A binder for this site on Sedlin, from Ostreococcus tauri, has to cover a chemically mixed surface. Nonpolar side chains from a helix and a strand lie among charged groups and loops with exposed backbone, so burying the former risks stripping water from the latter without supplying new partners.

The target sequence is: MGARPTFVAVANRENTLKFMRRSGSSVVEDDGATLRRAHAALDAIDAAVARGCGSGGASTTRYLGECHKTHETTTLGYANATGTKIALEYEGDVRVEDAVETFDAIAEAYARAASGAFADVGERIDSDALRRAVDALLAS

The starting design, a 68-residue minibinder that approaches the target with two helices, is: MSPEELADRGYVRRIARDAWSHFLEPARRAGASPERSAAMLRKIDAFVEEEKVRVARERRERQRRRRA

Computed backbone of the complex, before any changes:
Amino acid sequence: MGARPTFVAVANRENTLKFMRRSGSSVVEDDGATLRRAHAALDAIDAAVARGCGSGGASTTRYLGECHKTHETTTLGYANATGTKIALEYEGDVRVEDAVETFDAIAEAYARAASGAFADVGERIDSDALRRAVDALLAS
Amino acid sequence: MSPEELADRGYVRRIARDAWSHFLEPARRAGASPERSAAMLRKIDAFVEEEKVRVARERRERQRRRRA
């Protein structure tokens, strides 16, 4: 019943884009635009983390809330202690509370896919399990 | 080189790498011909060049707004 994202991007600590997936209903129309939007979201996540680092040291705020917004889309950010960053783009408004389970599911699926050797050597994660898990969460 | 220029170079390098890994590499694994691979590489090169121009333009605009 809740809102579903139209775009998912997952990156490591160095902002290497390890995984991305668009729904068929995404407003992003081409590959270049998709990459640009993914990296803009990663920059916004980094900025949000920097603001949180100044907030008195609480480490429970991995759900960063709205990191980027256009008149058509809202992007929510996530960063955990291992350096994994996740951006979820939604068409329209979305509350961070409604995305928590989606972030957790993606983070878990990504962690399983990335547990192999050399996962952080600059190549994307090519995992059918991760792709299927993310496709089940995307808008149709 | 300014910190802003260094950051832009890092961005361009990352987006070029990601275009290769997310678009060219999967097509090659799916059996793209040498001709198709070359065409995709040309598109990636054009996109990367466009991004270099865009970030430089935006940097100059930020610097102009901040000038004393």

All structures and outcomes described here are computed, and none has been checked by experiment. Each design is compared with the parent sequence, meaning the best design up to that point. Mutations are always in the binder.

The first design combines p.Arg17Trp and p.Ser21Gln in helix 1. Arg17 lies against target Thr16 and hydrogen-bonds to it, while Ser21 bonds through its backbone to target Arg124. In this model, the pair appears to leave the binder no better or worse at binding, and the parent sequence stands. Trp17 moves to target Gly122, contacting it and bonding to its backbone. Gln21 keeps the original bond, adds one to the backbone of target Arg124 and meets target Glu123. Elsewhere, binder Glu25 gains a salt bridge to target Arg124 and binder Arg14 leaves target Asn15, so gains and losses may cancel.

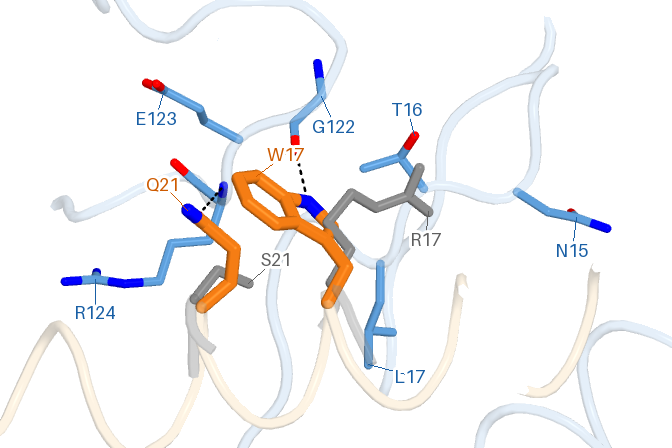
The p.Arg17Trp and p.Ser21Gln mutations near target Thr16, Gly122, Glu123 and Arg124, with old side chains gray, new ones orange and target residues blue. Throughout, dashed lines are the polar contacts of just the one model drawn; the description keeps to bonds found in a majority of the models.

The next design carries p.Asp18Glu and p.Pro26Arg. Asp18 rests on target Leu17 and hydrogen-bonds to its backbone and to target His39, whereas Pro26 only grazes target Arg124. According to the structural model, these mutations greatly decrease binding, and they are discarded. No reliable bound arrangement emerges. The longer glutamate may overshoot the partners of Asp18, or the new arginine may repel target Arg124; the two effects cannot be separated.

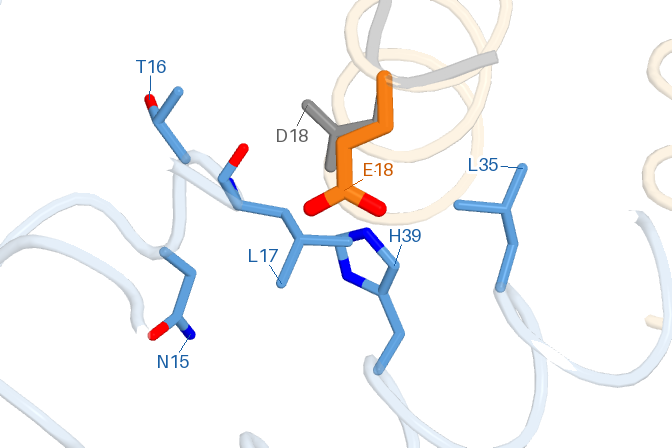
The p.Asp18Glu mutation, overlaid on the parent's pose, near target Leu17, Leu35 and His39.

The binder is next altered by p.Tyr11Gly, at a helix 1 residue whose ring lies against target His39. Its predicted grip is thereby loosened sharply, and Tyr11 stays. The model can no longer place the binder with confidence. Glycine removes the ring and also favors helices poorly, so both the contact and the helix presenting it may suffer.

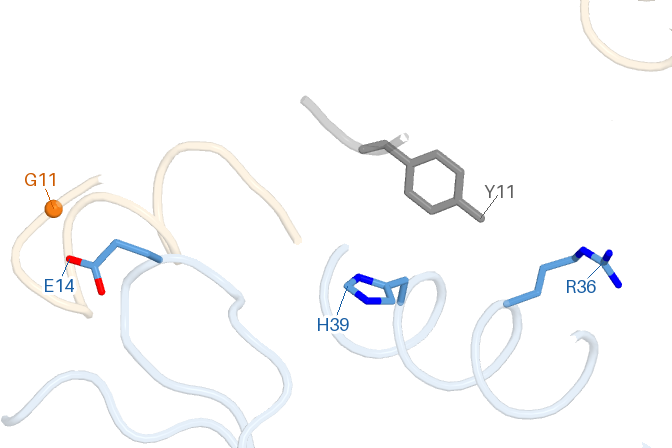
The p.Tyr11Gly mutation, overlaid on the parent's pose, near target Glu14, Arg36 and His39.

Another design pairs p.Arg17Gln with p.Glu51Thr. Arg17 is the partner of target Thr16, and Glu51, in helix 2, forms a salt bridge with target Arg36. In this model, the pair appears to leave the binder far worse at binding, and it is set aside. The docking becomes uncertain. Threonine is too short and lacks the charge to reproduce the salt bridge, although shortening residue 17 could also contribute.

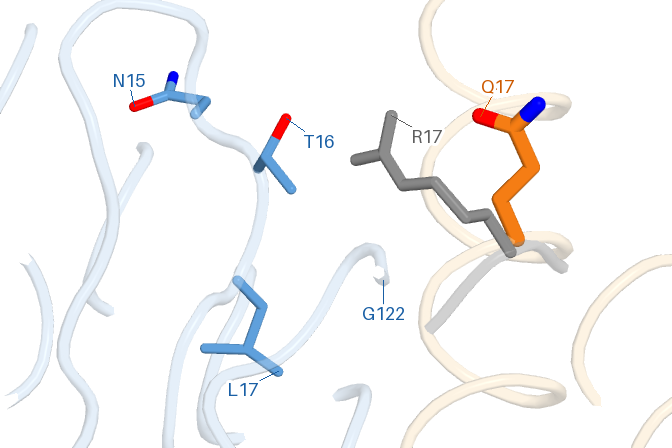
The p.Arg17Gln mutation near target Asn15, Thr16, Leu17 and Gly122.

The mutations p.Arg17Ala and p.Glu25Ile replace the residue bonded to target Thr16 and an acid lying close to the like-charged target Glu123. According to the structural model, they decrease binding heavily, and neither is kept. No dependable pose results. Any relief of repulsion is apparently outweighed, perhaps because alanine cannot reach the target loops as arginine and tryptophan do, or because β-branched isoleucine suits the helix poorly.

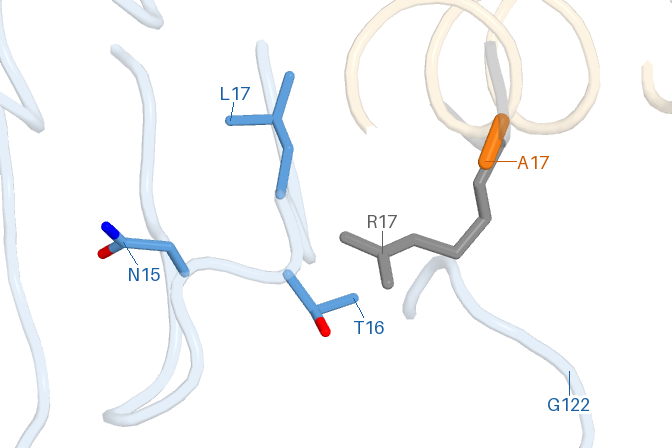
The p.Arg17Ala mutation near target Asn15, Thr16, Leu17 and Gly122.

The binder is then altered by p.Ala19Tyr, where a helix 1 methyl group just reaches target Leu35. Its modelled grip is thereby tightened greatly, and this design becomes the parent sequence. Tyr19 lies against target Asp31 and Leu35, while binder Phe47 gives up its own contact with that leucine. The ring probably fills space that alanine leaves empty along the target helix, burying nonpolar surface while offering a polar tip suited to the surroundings.

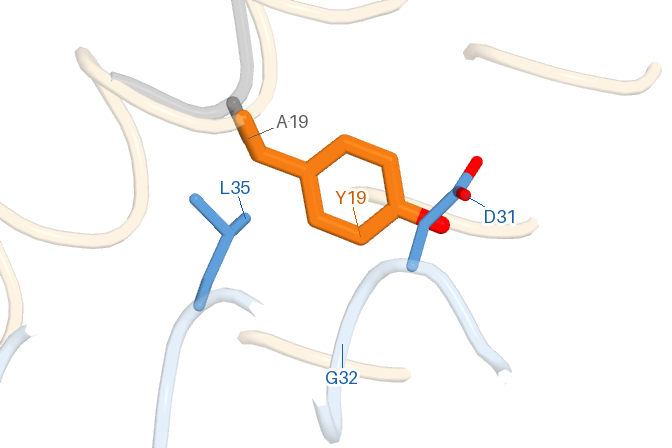
The p.Ala19Tyr mutation near target Asp31, Gly32 and Leu35.

On this background, p.Ser37Phe changes a helix 2 residue with no persistent target contact. In this model, it appears to leave the binder worse at binding, so Ser37 is retained. Phe37 does not engage the target either. Binder Tyr19 gains contact with target Gly32 and binder Pro26 loses target Arg124, which suggests that the bulky ring shifts the helices, but the contacts do not clearly explain the decline.

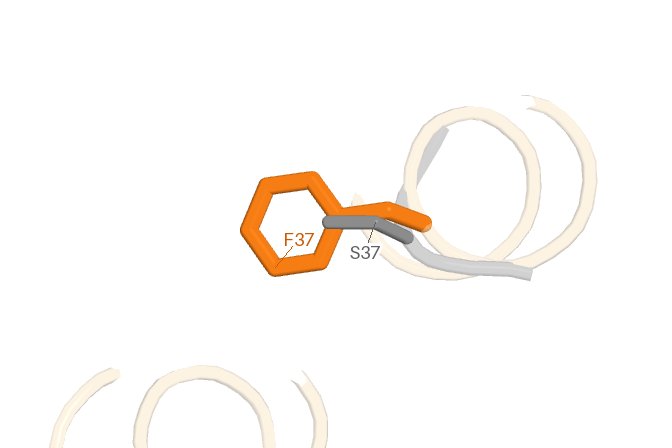
The p.Ser37Phe mutation, with no target residue close enough to be drawn.

The following design joins p.Phe23Tyr and p.Ile44Phe. Phe23, in helix 1, sits against target Met20, Asp31 and Leu35, while Ile44, in helix 2, has no lasting contact with the target. According to the structural model, the pair increases binding, and both mutations join Tyr19 in the parent sequence. Tyr23 keeps the same neighbors, and Phe44 remains off the interface. Binder Arg54 now rests against target Arg36, and binder Arg14 leaves target Asn15. The hydroxyl may suit the polar edge of the patch, or Phe44 may improve the binder's internal packing; neither can be credited alone.

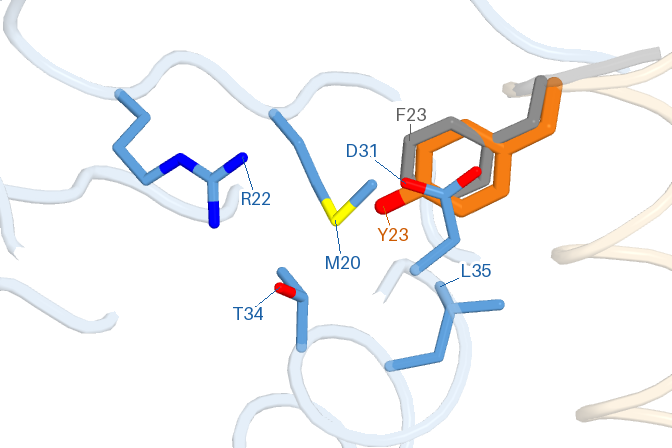
The p.Phe23Tyr mutation near target Met20, Asp31, Thr34 and Leu35.

The binder is altered by p.Tyr11Leu and p.Asp18Gly, which replace the ring on target His39 and the acid linking that histidine to the target Leu17 backbone. Its computed grip is thereby loosened severely, and the design is dropped. Leu11 makes no stable contact, and Gly18 only brushes target Leu35. Binder Arg17 stops resting on target Thr16 and forms a salt bridge with target Glu123. That bridge seemingly cannot offset the lost ring contact and hydrogen bonds, whose separate costs are unknown.

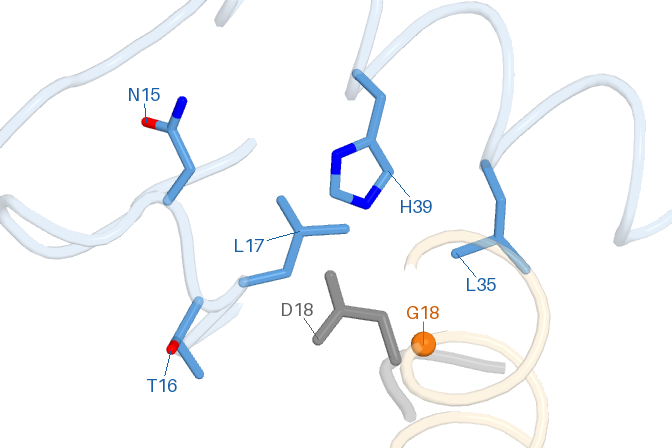
The p.Asp18Gly mutation near target Leu17, Leu35 and His39.

The single mutation p.Ser21Glu changes the residue whose backbone bonds to target Arg124. In this model, it appears to leave the binder worse at binding, and serine is kept. The backbone bond survives, but Glu21 lies against target Glu123, and binder Arg17 no longer rests on target Thr16. Repulsion between the acids is a plausible cause, consistent with neutral glutamine being tolerated here alongside Trp17.

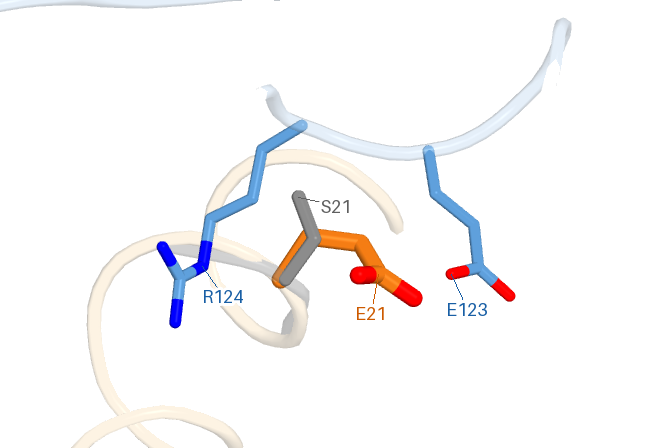
The p.Ser21Glu mutation near target Glu123 and Arg124.

With p.Arg9Ala, the change falls on a helix 1 residue that has no regular partner on the target. According to the structural model, it leaves binding essentially unaffected, and the parent sequence is unchanged. Ala9 also makes no sustained contact, so the long, charged side chain appears dispensable.

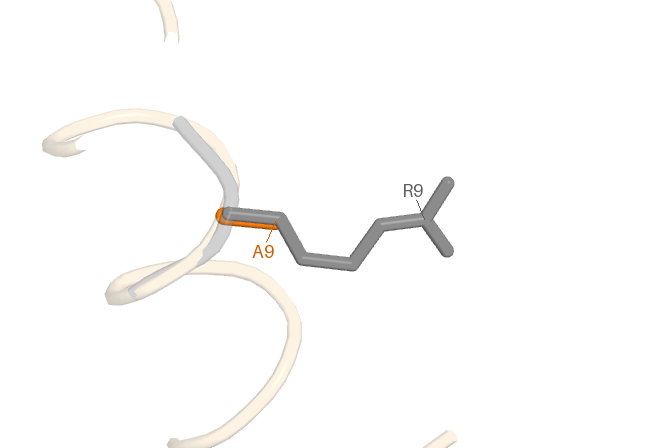
The p.Arg9Ala mutation, with no target residue close enough to be drawn.

The binder is next altered by p.Tyr11Gly and p.Phe47Tyr, changing the ring on target His39 and a helix 2 ring on target Gly32. Its predicted grip is thereby loosened greatly, and neither mutation is adopted. Gly11 is out of contact. Tyr47 lies on target Asp31 and Gly32 and hydrogen-bonds to target Asp30 and the Gly32 backbone. Binder Arg14 and Asp18 rest on target His39, and Arg14 forms a salt bridge with target Asp43. Since p.Tyr11Gly is damaging alone in the starting design, it probably dominates despite these additions, leaving the value of Tyr47 unresolved.

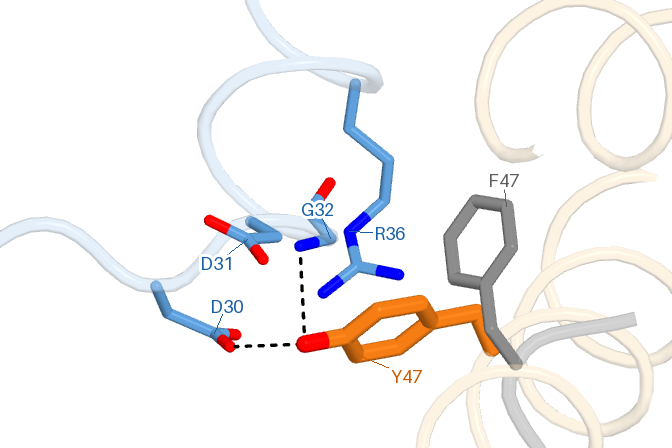
The p.Phe47Tyr mutation near target Asp30, Asp31, Gly32 and Arg36.

The mutation p.Glu25Leu replaces an acid that, in the current parent sequence, only skims target Arg124. In this model, it appears to leave the binder about as good at binding as before, and it is not carried forward. Leu25 meets target Glu123, binder Arg17 reaches target Gly122, and binder Ser21 adds a bond to the target Arg124 backbone. These peripheral contacts may be too exposed to water to matter much.

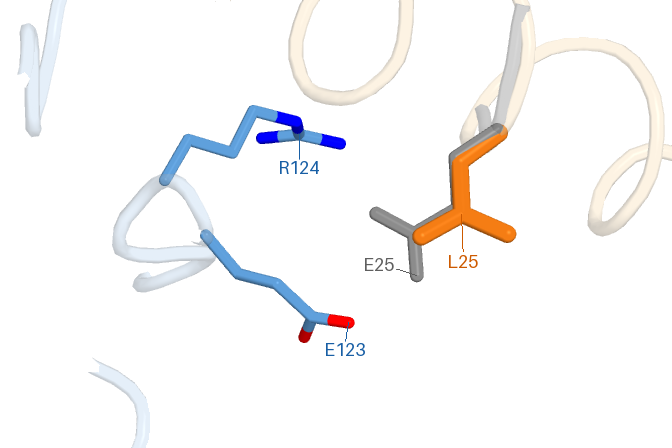
The p.Glu25Leu mutation near target Glu123 and Arg124.

Next, p.Arg36Glu reverses the charge of the binder's own Arg36, a helix 2 residue that does not consistently touch the target. According to the structural model, binding is practically unaffected, and the parent sequence is retained. Glu36 likewise finds no partner, and is presumably too distant for its charge to count.

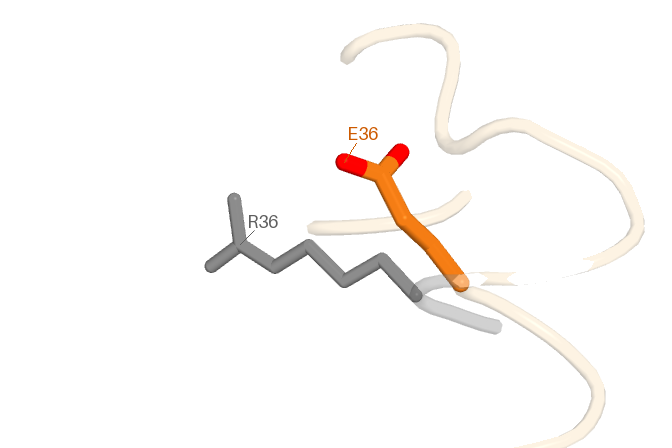
The binder's p.Arg36Glu mutation, with no target residue close enough to be drawn.

The binder is altered by p.Glu51Gln, at the residue that forms the salt bridge with target Arg36. Its modelled grip is thereby loosened sharply, and Glu51 stays. Gln51 makes only glancing contact with that arginine. Because glutamine nearly matches glutamate in size, the negative charge is probably what matters, which also fits the earlier design containing Thr51.

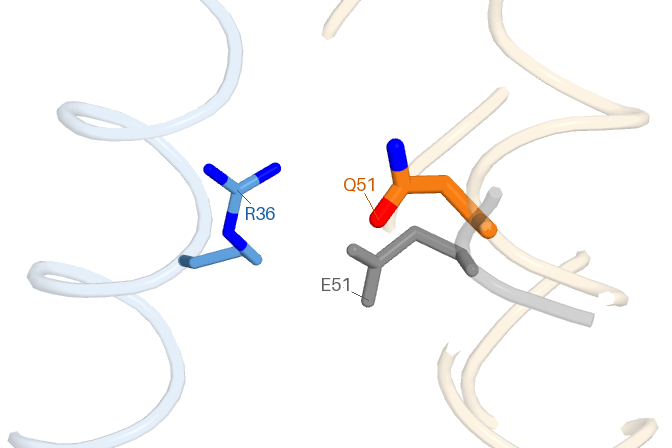
The p.Glu51Gln mutation near target Arg36.

A further design combines p.Arg36Glu with p.Asp45Arg, at helix 2 positions that both lack steady target partners. In this model, the pair appears to leave the binder no better or worse at binding, and it is not taken up. Neither new side chain engages the target, again suggesting that charge matters little away from the interface.

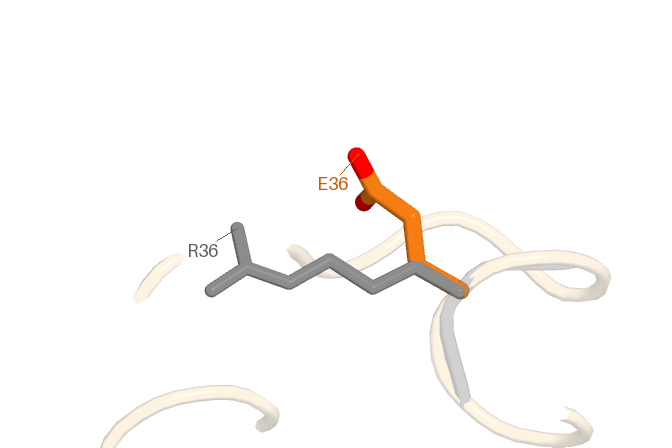
The binder's p.Arg36Glu mutation in the design with p.Asp45Arg, with no target residue close enough to be drawn.

The mutations p.Arg17Gln and p.Ser21Trp change the partner of target Thr16 and the residue bonded through its backbone to target Arg124. According to the structural model, they decrease binding greatly, and both are discarded. Gln17 loses its hold on the target, while Trp21 keeps the backbone bond and presses against target Glu123. Binder Pro26 leaves target Arg124, binder Arg29 approaches that like charge, and binder Asp18 meets target Leu35. The lost Thr16 contact, crowding by tryptophan, or both may be responsible.

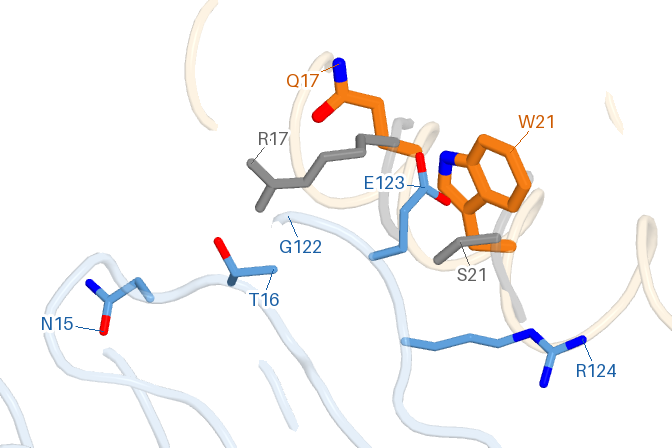
The p.Ser21Trp and p.Arg17Gln mutations near target Thr16, Gly122, Glu123 and Arg124.

The best design overall carries p.Ala19Tyr, p.Phe23Tyr and p.Ile44Phe. It is predicted to bind far better than the starting design, with a confidently modelled interface.

Its sequence is: MSPEELADRGYVRRIARDYWSHYLEPARRAGASPERSAAMLRKFDAFVEEEKVRVARERRERQRRRRA

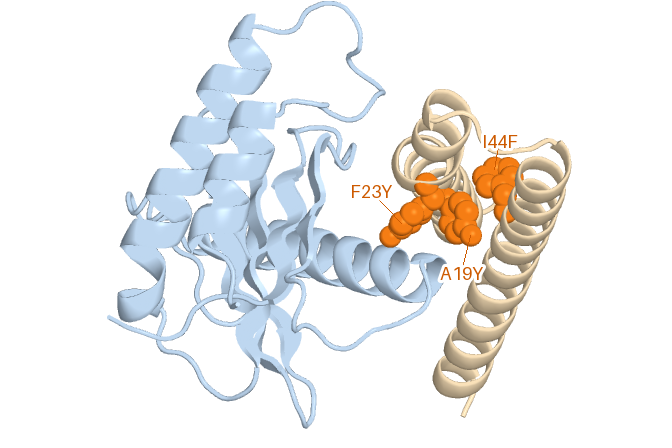
The whole final complex, with the target pale blue, the binder pale orange and side chains that differ from the start shown as orange spheres.

For this target, the predictions favor aromatic side chains over the patch formed by target Met20, Asp31, Gly32 and Leu35. Binder Tyr19 provides the clearest gain, flanked by Tyr23 and Phe47, although the benefit of Tyr23 is established in the model only together with Phe44. The other single mutations with large effects argue for a ring at binder position 11, against target His39, and a negative charge at position 51, opposite target Arg36.

The predictions also favor keeping binder Asp18 between target His39 and the Leu17 backbone, and a large residue such as arginine at position 17, though this evidence comes only from paired mutations. Binder Ile15, on target Leu35 and His39, and binder His22, bonded to the target Leu17 backbone, belong to the modelled interface but are untested. Binder position 21 appears to suit serine or possibly glutamine, while positions 9, 25, 36 and 45 tolerate some change without predicted gain. The changes to avoid are glycine at position 11, a neutral residue at 51, an acid at 21 beside target Glu123, and phenylalanine at 37, along with any exchange of the central contacts for additional ones at the rim.